Side-chain swaps in a nanobody directed at a Polyangiaceae serine/threonine protein kinase

The target was a serine/threonine protein kinase from a Polyangiaceae bacterium.

Target sequence: MNRLAFLLLAPLAILTGCTHDPAIATPDDFAELDGGDHHAYRATNASGVVVGVRSEKNDPKGNLDFWSQALANKLEKGGYKKVGSDLVTTSAGVQGRRLKYEIDKSGRTSEYWITIFVTAKDVVVVEAGGDSAFFDEKTEKQVDQAIKSLELG

Starting nanobody sequence, numbered sequentially along the chain: QVQLQESGGGLVQAGGSLRLSCAASGRTDSIDFMAWFRQTPGKEREFVAAIFLSSGALLYADSVKGRLTISRGNAKNTVSLQMNVLKPDDTAVYYCAAIQLDDFGQTFYWGQGTQVTVSS

Backbone model:
């Protein structure tokens, strides 16, 4: 079980003192995991699809386009292939950019979604990933609902 | 190591124009982005414009769209910021940045900054 490796992608910066506790609602069929060093929240389903939330300081202060492009370029240098992009508005009215990727490792294709939200002080990302075979339409809807439930603390 | 040299700052009246330039030297083969940030006294350094060197993608802060234009300079690893219709709110120290992306995050290299002052 190495699906968690997809959510350990290095953050925008190595941060200390980032103290925000963003939260999402745990989707149906997902169970919350014990915390990781880099995520305020993680959960997984029985097929090993993981959803997680992490945050970093917005320093130097950038906007949504800047941080989204920086993350996109980093993922693409790492071999991730972009398969989609859209804007997402949370139920609290916060707009973010969702980037959808696939990566092939050892003959297996995995999905990776990263949704970026930028405030004056923070860059918050909601990550989701898993084997493409298990990241089906139902799972995508559950992940979408989790992303849209984000509260920025 | 990457070194950055800005030029082109100065004093200008509102509605005027300036062109800033920035040249990167040293280990420039790994630079992914070049960007301009600006800082007023007592505030955080903030994003103005960026160019992704391999694709040519251009990004702007909302407050500067249509007035400021980032472009490649004539020399390799050189960028320019054409600043038109300048407002007193554009008064700041403008910093050139070069950004290297790697597996562990982003490394920002900064110039020393060039002062832009827009008088009303």
């Amino acid at each position: 079980m190495n699906r968690l490796a997809f959510l350990l992608l290095a953050p925008l910066a190595i941060l200390t003192g980032c103290t925000h506790d963003p939260a999402i609602a745990t989707p149906d069929d997902f169970a919350e995991l014990d915390g990781g060093d880099h995520h305020a929240y993680r959960a997984t389903n029985a097929s090993g699809v993981v959803v997680g939330v992490r945050s970093e300081k917005n320093d130097p202060k950038g906007n949504l386009d800047f941080w989204s492009q920086a993350l996109a370029n980093k993922l693409e240098k790492g071999g991730y292939k972009k398969v989609g992009s859209d804007l997402v508005t949370t139920s609290a009215g916060v707009q973010g950019r969702r980037l959808k990727y696939e990566i092939d490792k050892s003959g297996r294709t995995s999905e990776y979604w990263i949704t970026i939200f930028v405030t004056a002080k923070d860059v918050v990302v909601v990550e989701a990933g898993g084997d493409s075979a298990f990241f089906d339409e139902k799972t995508e809807k559950q992940v979408d609902q989790a992303i849209k439930s984000l509260e920025l603390g | 190591q990457v070194q950055l040299q800005e030029s082109g700052g100065g004093l200008v009246q509102a509605g005027g124009s300036l062109r800033l330039s920035c040249a990167a030297s040293g280990r420039t083969d790994s630079i992914d982005f070049m960007a301009w940030f600006r800082q007023t006294p007592g505030k955080e350094r903030e994003f103005v414009a960026a160019i992704f060197l391999s694709s040519g993608a251009l990004l702007y802060a909302d407050s500067v769209k249509g007035r400021l234009t980032i472009s490649r300079g004539n020399a390799k690893n050189t960028v320019s910021l054409q600043m038109n219709v300048l407002k007193p709110d554009d008064t700041a120290v403008y910093y050139c940045a070069a950004i290297q992306l790697d597996d562990f995050g982003q490394t920002f290299y900064w110039g020393q900054g060039t002062q832009v002052t827009v008088s009303s």

All structures and binding outcomes described here were computed, not measured.

Round 1 introduced p.Phe33Lys in the binder's CDR1, where phenylalanine had rested against target Ala70. The predicted effect on binding was a large impairment. The variant could not be placed reliably on the target, possibly because a charged side chain was a poor substitute for a ring covering a nonpolar spot. The starting design remained the parent sequence, to be replaced only when a variant outranked it.

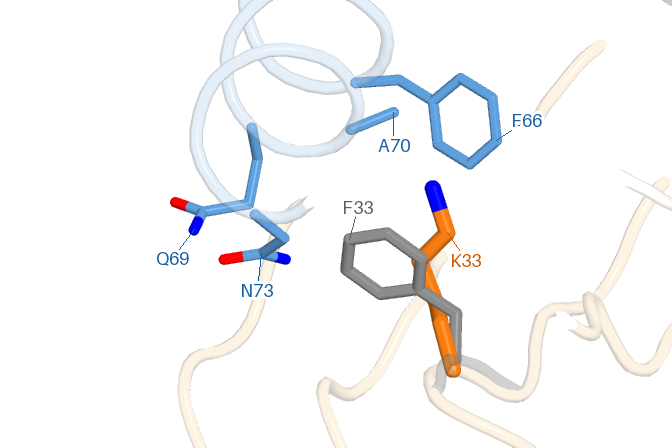
The p.Phe33Lys variant is overlaid on the parent pose, with the old side chain in gray, the new one in orange and target Phe66, Gln69, Ala70 and Asn73 in blue. Here and below, any dashes link polar atoms that lie close in one sampled model; the discussion ignores those that don't recur across predictions.

Round 2 tested p.Phe108Tyr in CDR3, at a ring that lay against target Pro60, Phe66 and Trp67. According to the structural model, the swap decreased binding. No dependable binding geometry emerged. The added hydroxyl may have been hard to accommodate among these largely nonpolar neighbors.

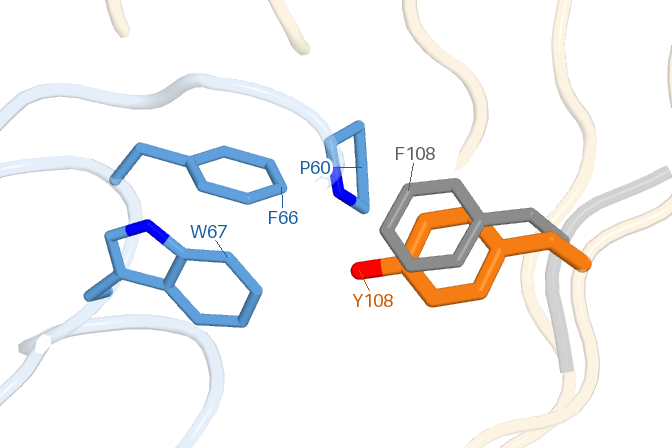
The p.Phe108Tyr swap is shown with target Pro60, Phe66 and Trp67.

Round 3 made p.Phe104Thr in CDR3, where the ring had only grazed target Ala10, Pro11 and Lys74. With this swap, the binder was predicted to rank above the parent sequence. Threonine kept just a faint contact with target Lys74, so no new interaction explained the gain, although shedding a poorly buried ring may have helped. The swap was carried forward.

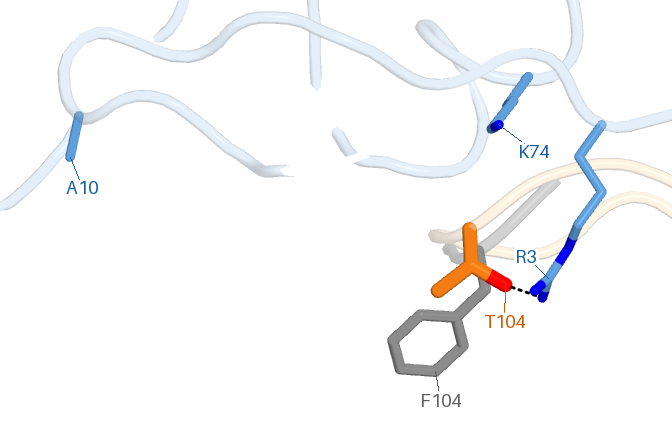
The p.Phe104Thr swap is shown with target Arg3, Ala10 and Lys74.

Round 4 combined p.Phe33Ile, p.Phe52Val, p.Gly105Leu and p.Phe108Ile. In the parent sequence, binder Phe33 contacted target Phe66 and Ala70, and Phe52 in CDR2 covered target Gln69, Ala70 and Asn73. In CDR3, Gly105 brushed target Lys74 and Phe108 met target Pro60, Phe66 and Trp67. The computed result was a probable large impairment, with no credible docked arrangement. Losing three rings at once plausibly removed too much packing, but no single swap could be blamed.

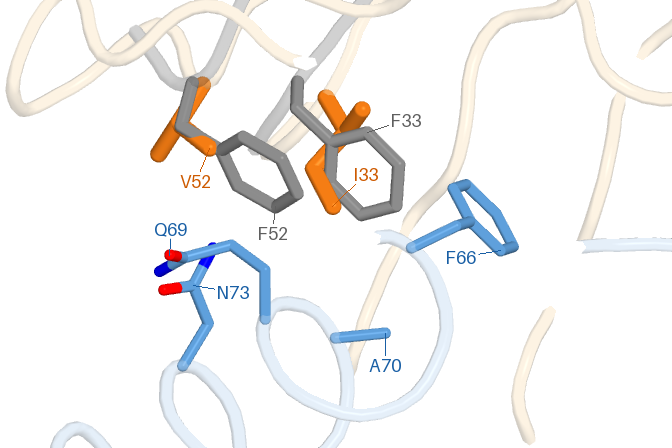
The p.Phe52Val and p.Phe33Ile swaps are shown with target Phe66, Gln69, Ala70 and Asn73.

Round 5 comprised p.Ala57Asp, p.Leu101Lys, p.Gly105Ser and p.Phe108Leu. Binder Ala57 (CDR2) and Gly105 had lightly touched target Gln69 and Lys74, respectively. Leu101 in CDR3 had leaned on target Asn73 and Lys74, with a backbone hydrogen bond to target Lys77, while binder Phe108 occupied its nonpolar patch. According to the structural model, the set greatly decreased binding. The complex was left undefined. A lysine placed beside two target lysines and the loss of the ring at 108 were both plausible causes.

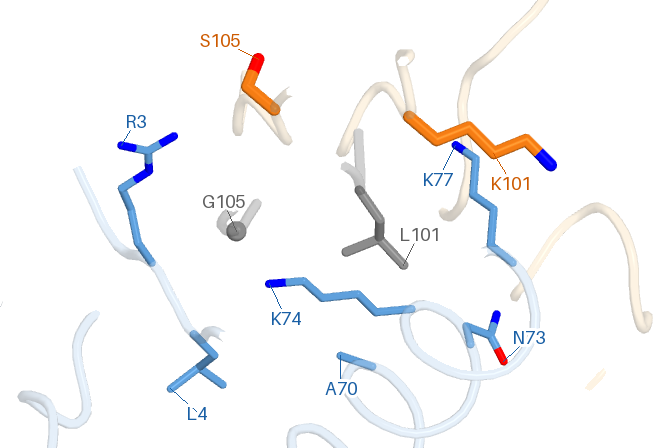
The p.Leu101Lys and p.Gly105Ser swaps are overlaid on the parent pose with target Arg3, Leu4, Ala70, Asn73, Lys74 and Lys77.

Round 6 brought together p.Ala50Gln, p.Leu59Tyr, p.Gly105Glu and p.Gln106Ile. In CDR2, Ala50 had sat against target Phe66, and Leu59 against target Asp65 and Gln69. In CDR3, Gly105 and Gln106 had skimmed target Lys74 and Trp67, respectively. In the prediction, this binder ranked below the parent sequence. Its Gln50 still met target Phe66, Tyr59 hydrogen-bonded to target Gln69 but left Asp65, Glu105 remained marginal, and Ile106 found no steady partner. Binder Asp103 gained a backbone hydrogen bond to target Lys74, while binder Phe52 lost target Ala70. Larger residues in CDR2 may have disturbed the fit more than the new bonds could repay.

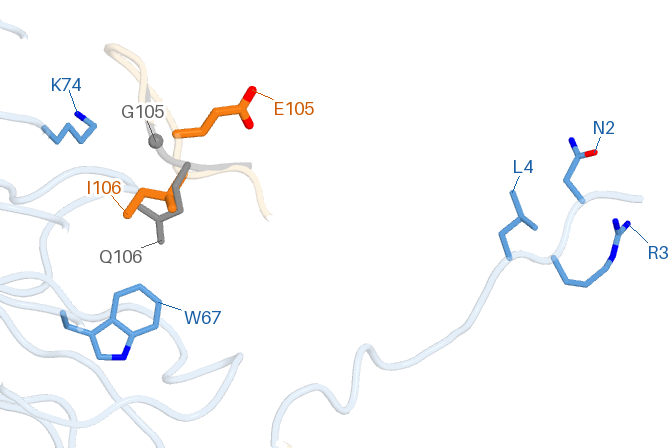
The p.Gln106Ile and p.Gly105Glu swaps are shown with target Asn2, Arg3, Leu4, Trp67 and Lys74.

Round 7 tested p.Asp103Pro at a CDR3 position with no persistent target contact. For predicted binding, it was a probable wash. Proline reached only the fringes of target Pro11 and Lys74, apparently too little to matter, and was not retained.

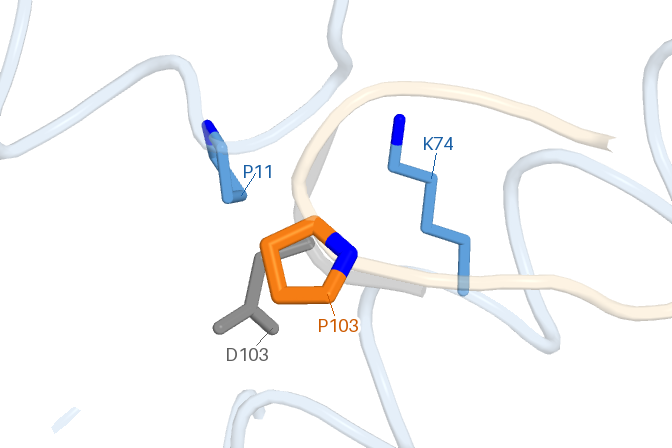
The p.Asp103Pro swap is shown with target Pro11 and Lys74.

Round 8 made p.Leu101Thr, replacing the CDR3 leucine that contacted target Asn73 and Lys74 and bonded through its backbone to target Lys77. According to the structural model, the swap greatly increased binding. Threonine nestled against target Lys74 and Lys77. Binder Asp32 gained packing and a hydrogen bond with target Asn73, and binder Gln106 hydrogen-bonded to the backbone of target Ala70. The shorter, uncharged side chain may have let its neighbors settle closer to the target helix. This variant became the parent sequence.

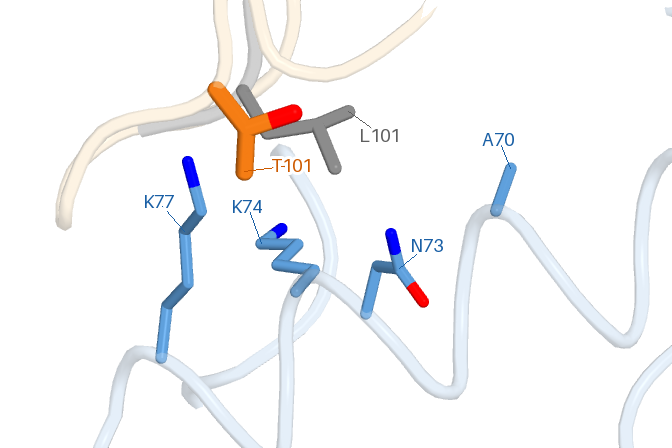
The p.Leu101Thr swap is shown with target Ala70, Asn73, Lys74 and Lys77.

Round 9 introduced p.Asp32Gly in CDR1. The aspartate had lain against target Asn73 and Lys77, forming a hydrogen bond with the first and a salt bridge with the second. The variant was predicted to rank alongside the parent sequence and was not kept. Glycine preserved only a slight touch on target Asn73. The lost polar bonds may have been worth little, as often happens where water competes for them.

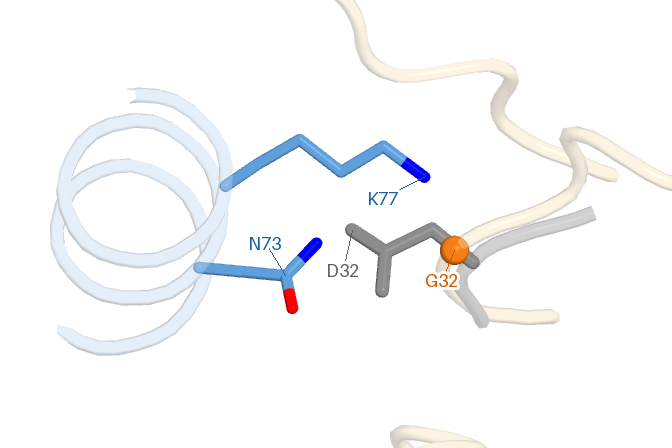
The p.Asp32Gly swap is shown with target Asn73 and Lys77.

Round 10 repeated p.Asp103Pro, now in a binder carrying Thr101, where the aspartate still lacked a steady target partner. The calculation indicated a probable wash. Proline made no lasting contact either, consistent with a position that contributed little in this setting, and binder Asp32 lost its packing against target Asn73. The parent sequence was unchanged.

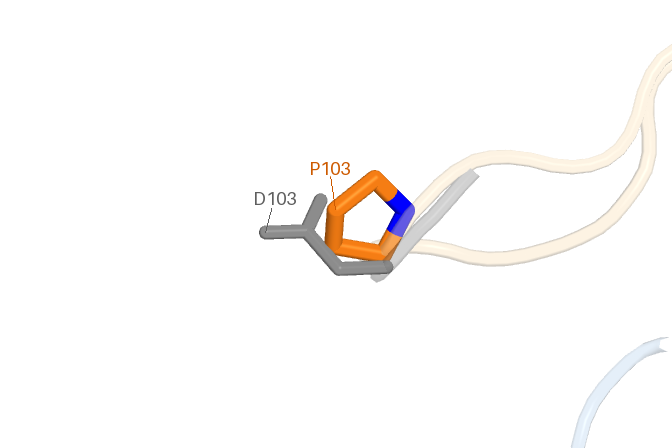
The p.Asp103Pro swap is shown, with no target residue near enough to be drawn.

Round 11 combined p.Asp32Val, p.Leu59Phe, p.Thr101Lys and p.Phe108Val. Binder Asp32 had bonded to target Asn73 and Lys77, Leu59 had met target Asp65 and Gln69, Thr101 had adjoined target Lys74 and Lys77, and Phe108 had covered target Pro60, Phe66 and Trp67. According to the structural model, binding decreased sharply. No trustworthy complex was obtained. As in round 5, charge repulsion at 101 and the missing ring at 108 were likely contributors that could not be separated.

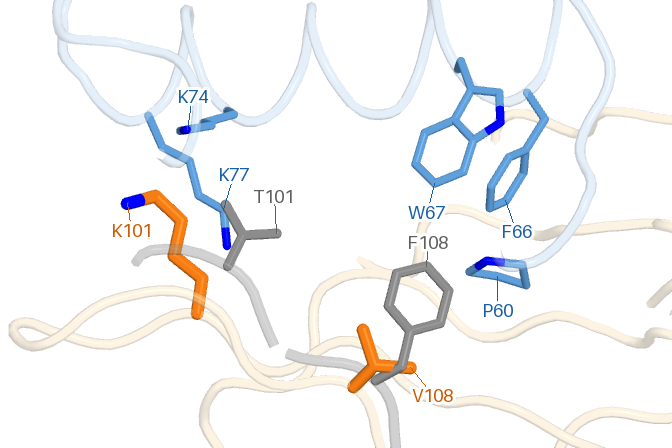
The p.Thr101Lys and p.Phe108Val swaps are overlaid on the parent pose with target Pro60, Phe66, Trp67, Lys74 and Lys77.

Round 12 tested p.Ala50Trp in CDR2, where the alanine methyl group abutted target Phe66. With this swap, the binder was expected to rank far below the parent sequence. Tryptophan contacted target Phe66 and Ala70, and binder Thr101 gained a hydrogen bond to target Asn73. However, binder Asp32, Phe52 and Phe108 lost their packing against target Asn73, Gln69 and Trp67, respectively. The bulky ring probably wedged the surfaces apart.

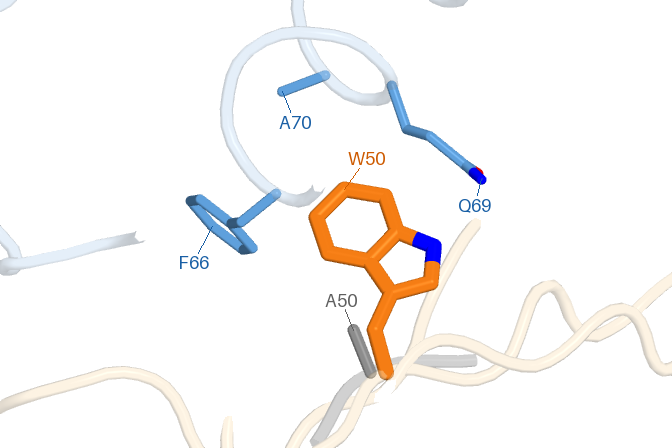
The p.Ala50Trp swap is shown with target Phe66, Gln69 and Ala70.

Round 13 made p.Gly105Glu in CDR3, where glycine had grazed target Ala10 and Lys74. The modelled outcome was a probable wash. Despite its complementary charge, glutamate only brushed target Lys74. Binder Glu44 gained contact with target Lys61, and binder Thr101 and Thr104 formed backbone hydrogen bonds to target Lys77 and Lys74, respectively, while binder Asp32 lost packing against target Lys77. These shifts apparently brought no net benefit, and the swap was dropped.

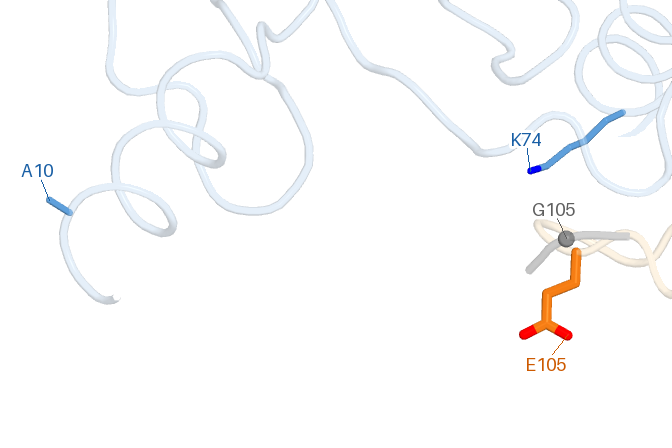
The p.Gly105Glu swap is shown with target Ala10 and Lys74.

Round 14 comprised p.Phe52Asn, p.Asp102Thr, p.Asp103Pro and p.Gln106Ile. Binder Phe52 had covered target Gln69, Ala70 and Asn73, neither CDR3 aspartate had held a steady contact, and binder Gln106 had touched target Ala70 and hydrogen-bonded to its backbone. According to the structural model, the set increased binding, and all four swaps entered the parent sequence. Binder Asn52 and Thr102 made only glancing contacts. Pro103 lay against target Lys77 and Gly78 with a backbone hydrogen bond to target Lys74, and Ile106 rested on target Ala70 and Lys74. Binder Leu59 and Ile99 gained contact with target Phe66, binder Phe33 shifted from that residue to target Gln69, and binder Asp32 lost packing but kept its salt bridge. CDR3 seemed to fit the helix more closely. Since proline alone had been neutral and Ile106 had found no partner in round 6, their new contacts probably depended on context.

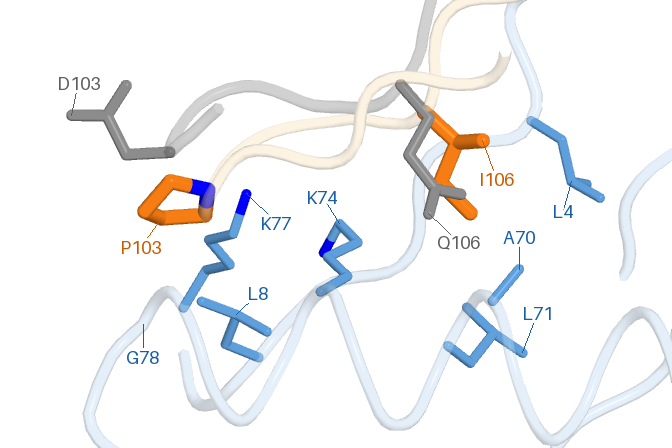
The p.Gln106Ile and p.Asp103Pro swaps are shown with target Leu4, Leu8, Ala70, Leu71, Lys74, Lys77 and Gly78.

Round 15 introduced p.Ile106Phe at the CDR3 residue adjoining target Ala70 and Lys74. In predicted binding, the variant ranked alongside the parent sequence, and it was not adopted. The ring additionally reached target Trp67 and Leu71, binder Asp32 regained target Asn73, and binder Asn52 hydrogen-bonded to target Gln69. These gains may have been offset when binder Ile99 lost target Phe66 and binder Pro103 lost its bond to target Lys74.

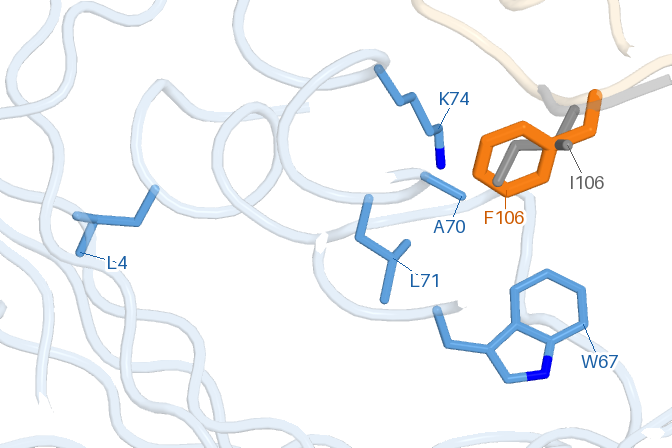
The p.Ile106Phe swap is shown with target Leu4, Trp67, Ala70, Leu71 and Lys74.

Round 16 combined p.Phe33Tyr, p.Thr101Ala, p.Thr102Tyr and p.Pro103Glu. Binder Phe33 had covered target Gln69, Ala70 and Asn73, and Thr101 had engaged target Asn73, Lys74 and Lys77. Binder Thr102 had skimmed both lysines, while Pro103 met target Lys74, Lys77 and Gly78. The prediction was a probable impairment. Binder Tyr33 hydrogen-bonded to target Gln69 but left Ala70, Ala101 lacked threonine's hydrogen bond to target Asn73, Tyr102 stayed peripheral, and Glu103 kept only target Gly78. Binder Glu44 gained a salt bridge to target Lys61, and binder Ala50 lost target Phe66. A looser hold on the helix may have outweighed the new polar bonds, though no swap was isolated.

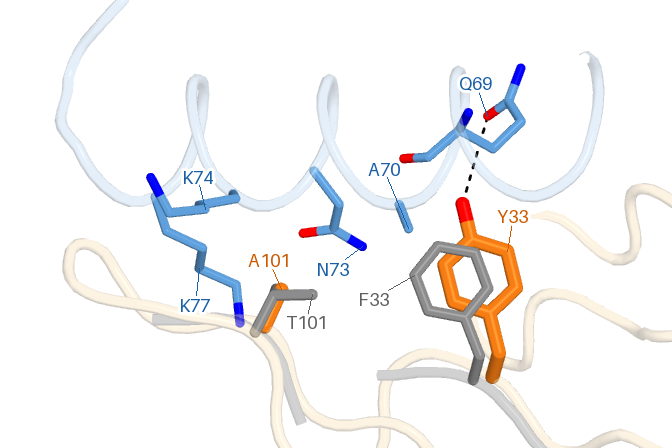
The p.Thr101Ala and p.Phe33Tyr swaps are shown with target Gln69, Ala70, Asn73, Lys74 and Lys77.

Round 17 tested p.Asp32Asn, p.Asn52Ser, p.Thr107Ala and p.Phe108Asp. Binder Asp32 had formed a salt bridge with target Lys77, and Asn52 had grazed target Gln69 and Asn73. In CDR3, Thr107 had no regular partner, whereas Phe108 contacted target Asn2, Pro60, Phe66 and Trp67. According to the structural model, the set greatly decreased binding. The binder had no well-defined position on the target. A carboxylate in the nonpolar site at 108 was the likeliest cause, although the other swaps may have contributed.

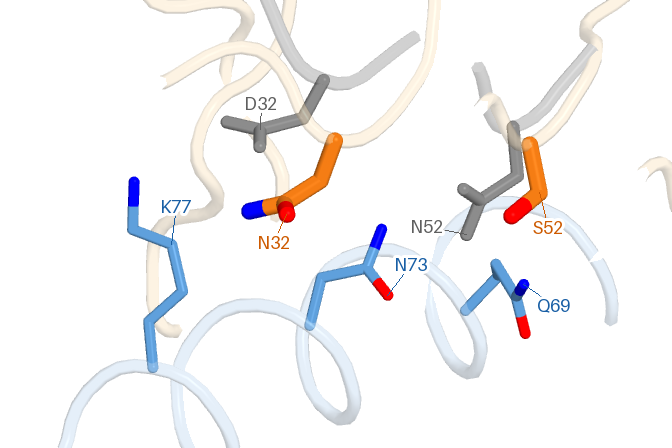
The p.Asp32Asn and p.Asn52Ser swaps are shown with target Gln69, Asn73 and Lys77.

The best design overall came from round 14 and carried p.Phe52Asn, p.Leu101Thr, p.Asp102Thr, p.Asp103Pro, p.Phe104Thr and p.Gln106Ile. Its interface was modelled with confidence, and its predicted binding ranked far above that of the starting nanobody.

Final nanobody sequence: QVQLQESGGGLVQAGGSLRLSCAASGRTDSIDFMAWFRQTPGKEREFVAAINLSSGALLYADSVKGRLTISRGNAKNTVSLQMNVLKPDDTAVYYCAAIQTTPTGITFYWGQGTQVTVSS

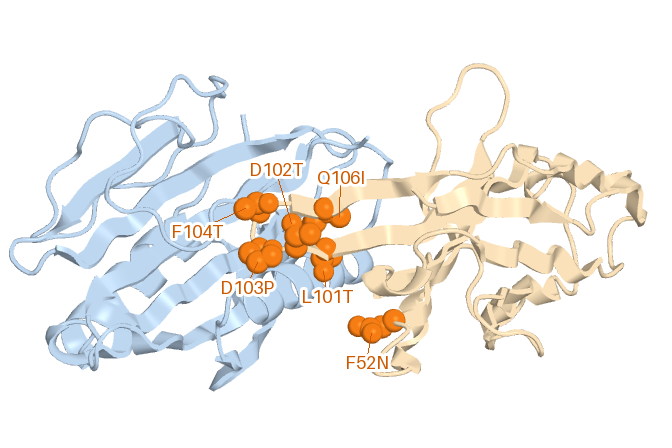
The final complex is shown with the target in pale blue, the binder in pale orange and the side chains that differ from the start as orange spheres.

Taken together, the predictions favored a binder that covered the target's nonpolar patch at Pro60, Phe66 and Trp67 and followed the helix through to Gly78. Binder Phe108 lay on that patch, supported by Phe37, Phe47, Leu59, Ile99, Trp110 and a small alanine at 50, while the backbones of binder Arg45 and Phe47 bonded to that of target Lys61. Along the helix, the favored binder residues were phenylalanine at 33, threonine at 101, and threonine rather than phenylalanine at the peripheral position 104. Binder Pro103 and Ile106 were favored as part of a set with Asn52 and Thr102, whereas Gly32, Glu105 and Phe106 were each merely tolerated. The predictions argued against lysine at 33, bulk at 50 and every replacement tried at 108, even tyrosine. They also cautioned against lysine at 101 beside the target's own lysines, although that swap, like the other replacements at 108, was seen only in combinations.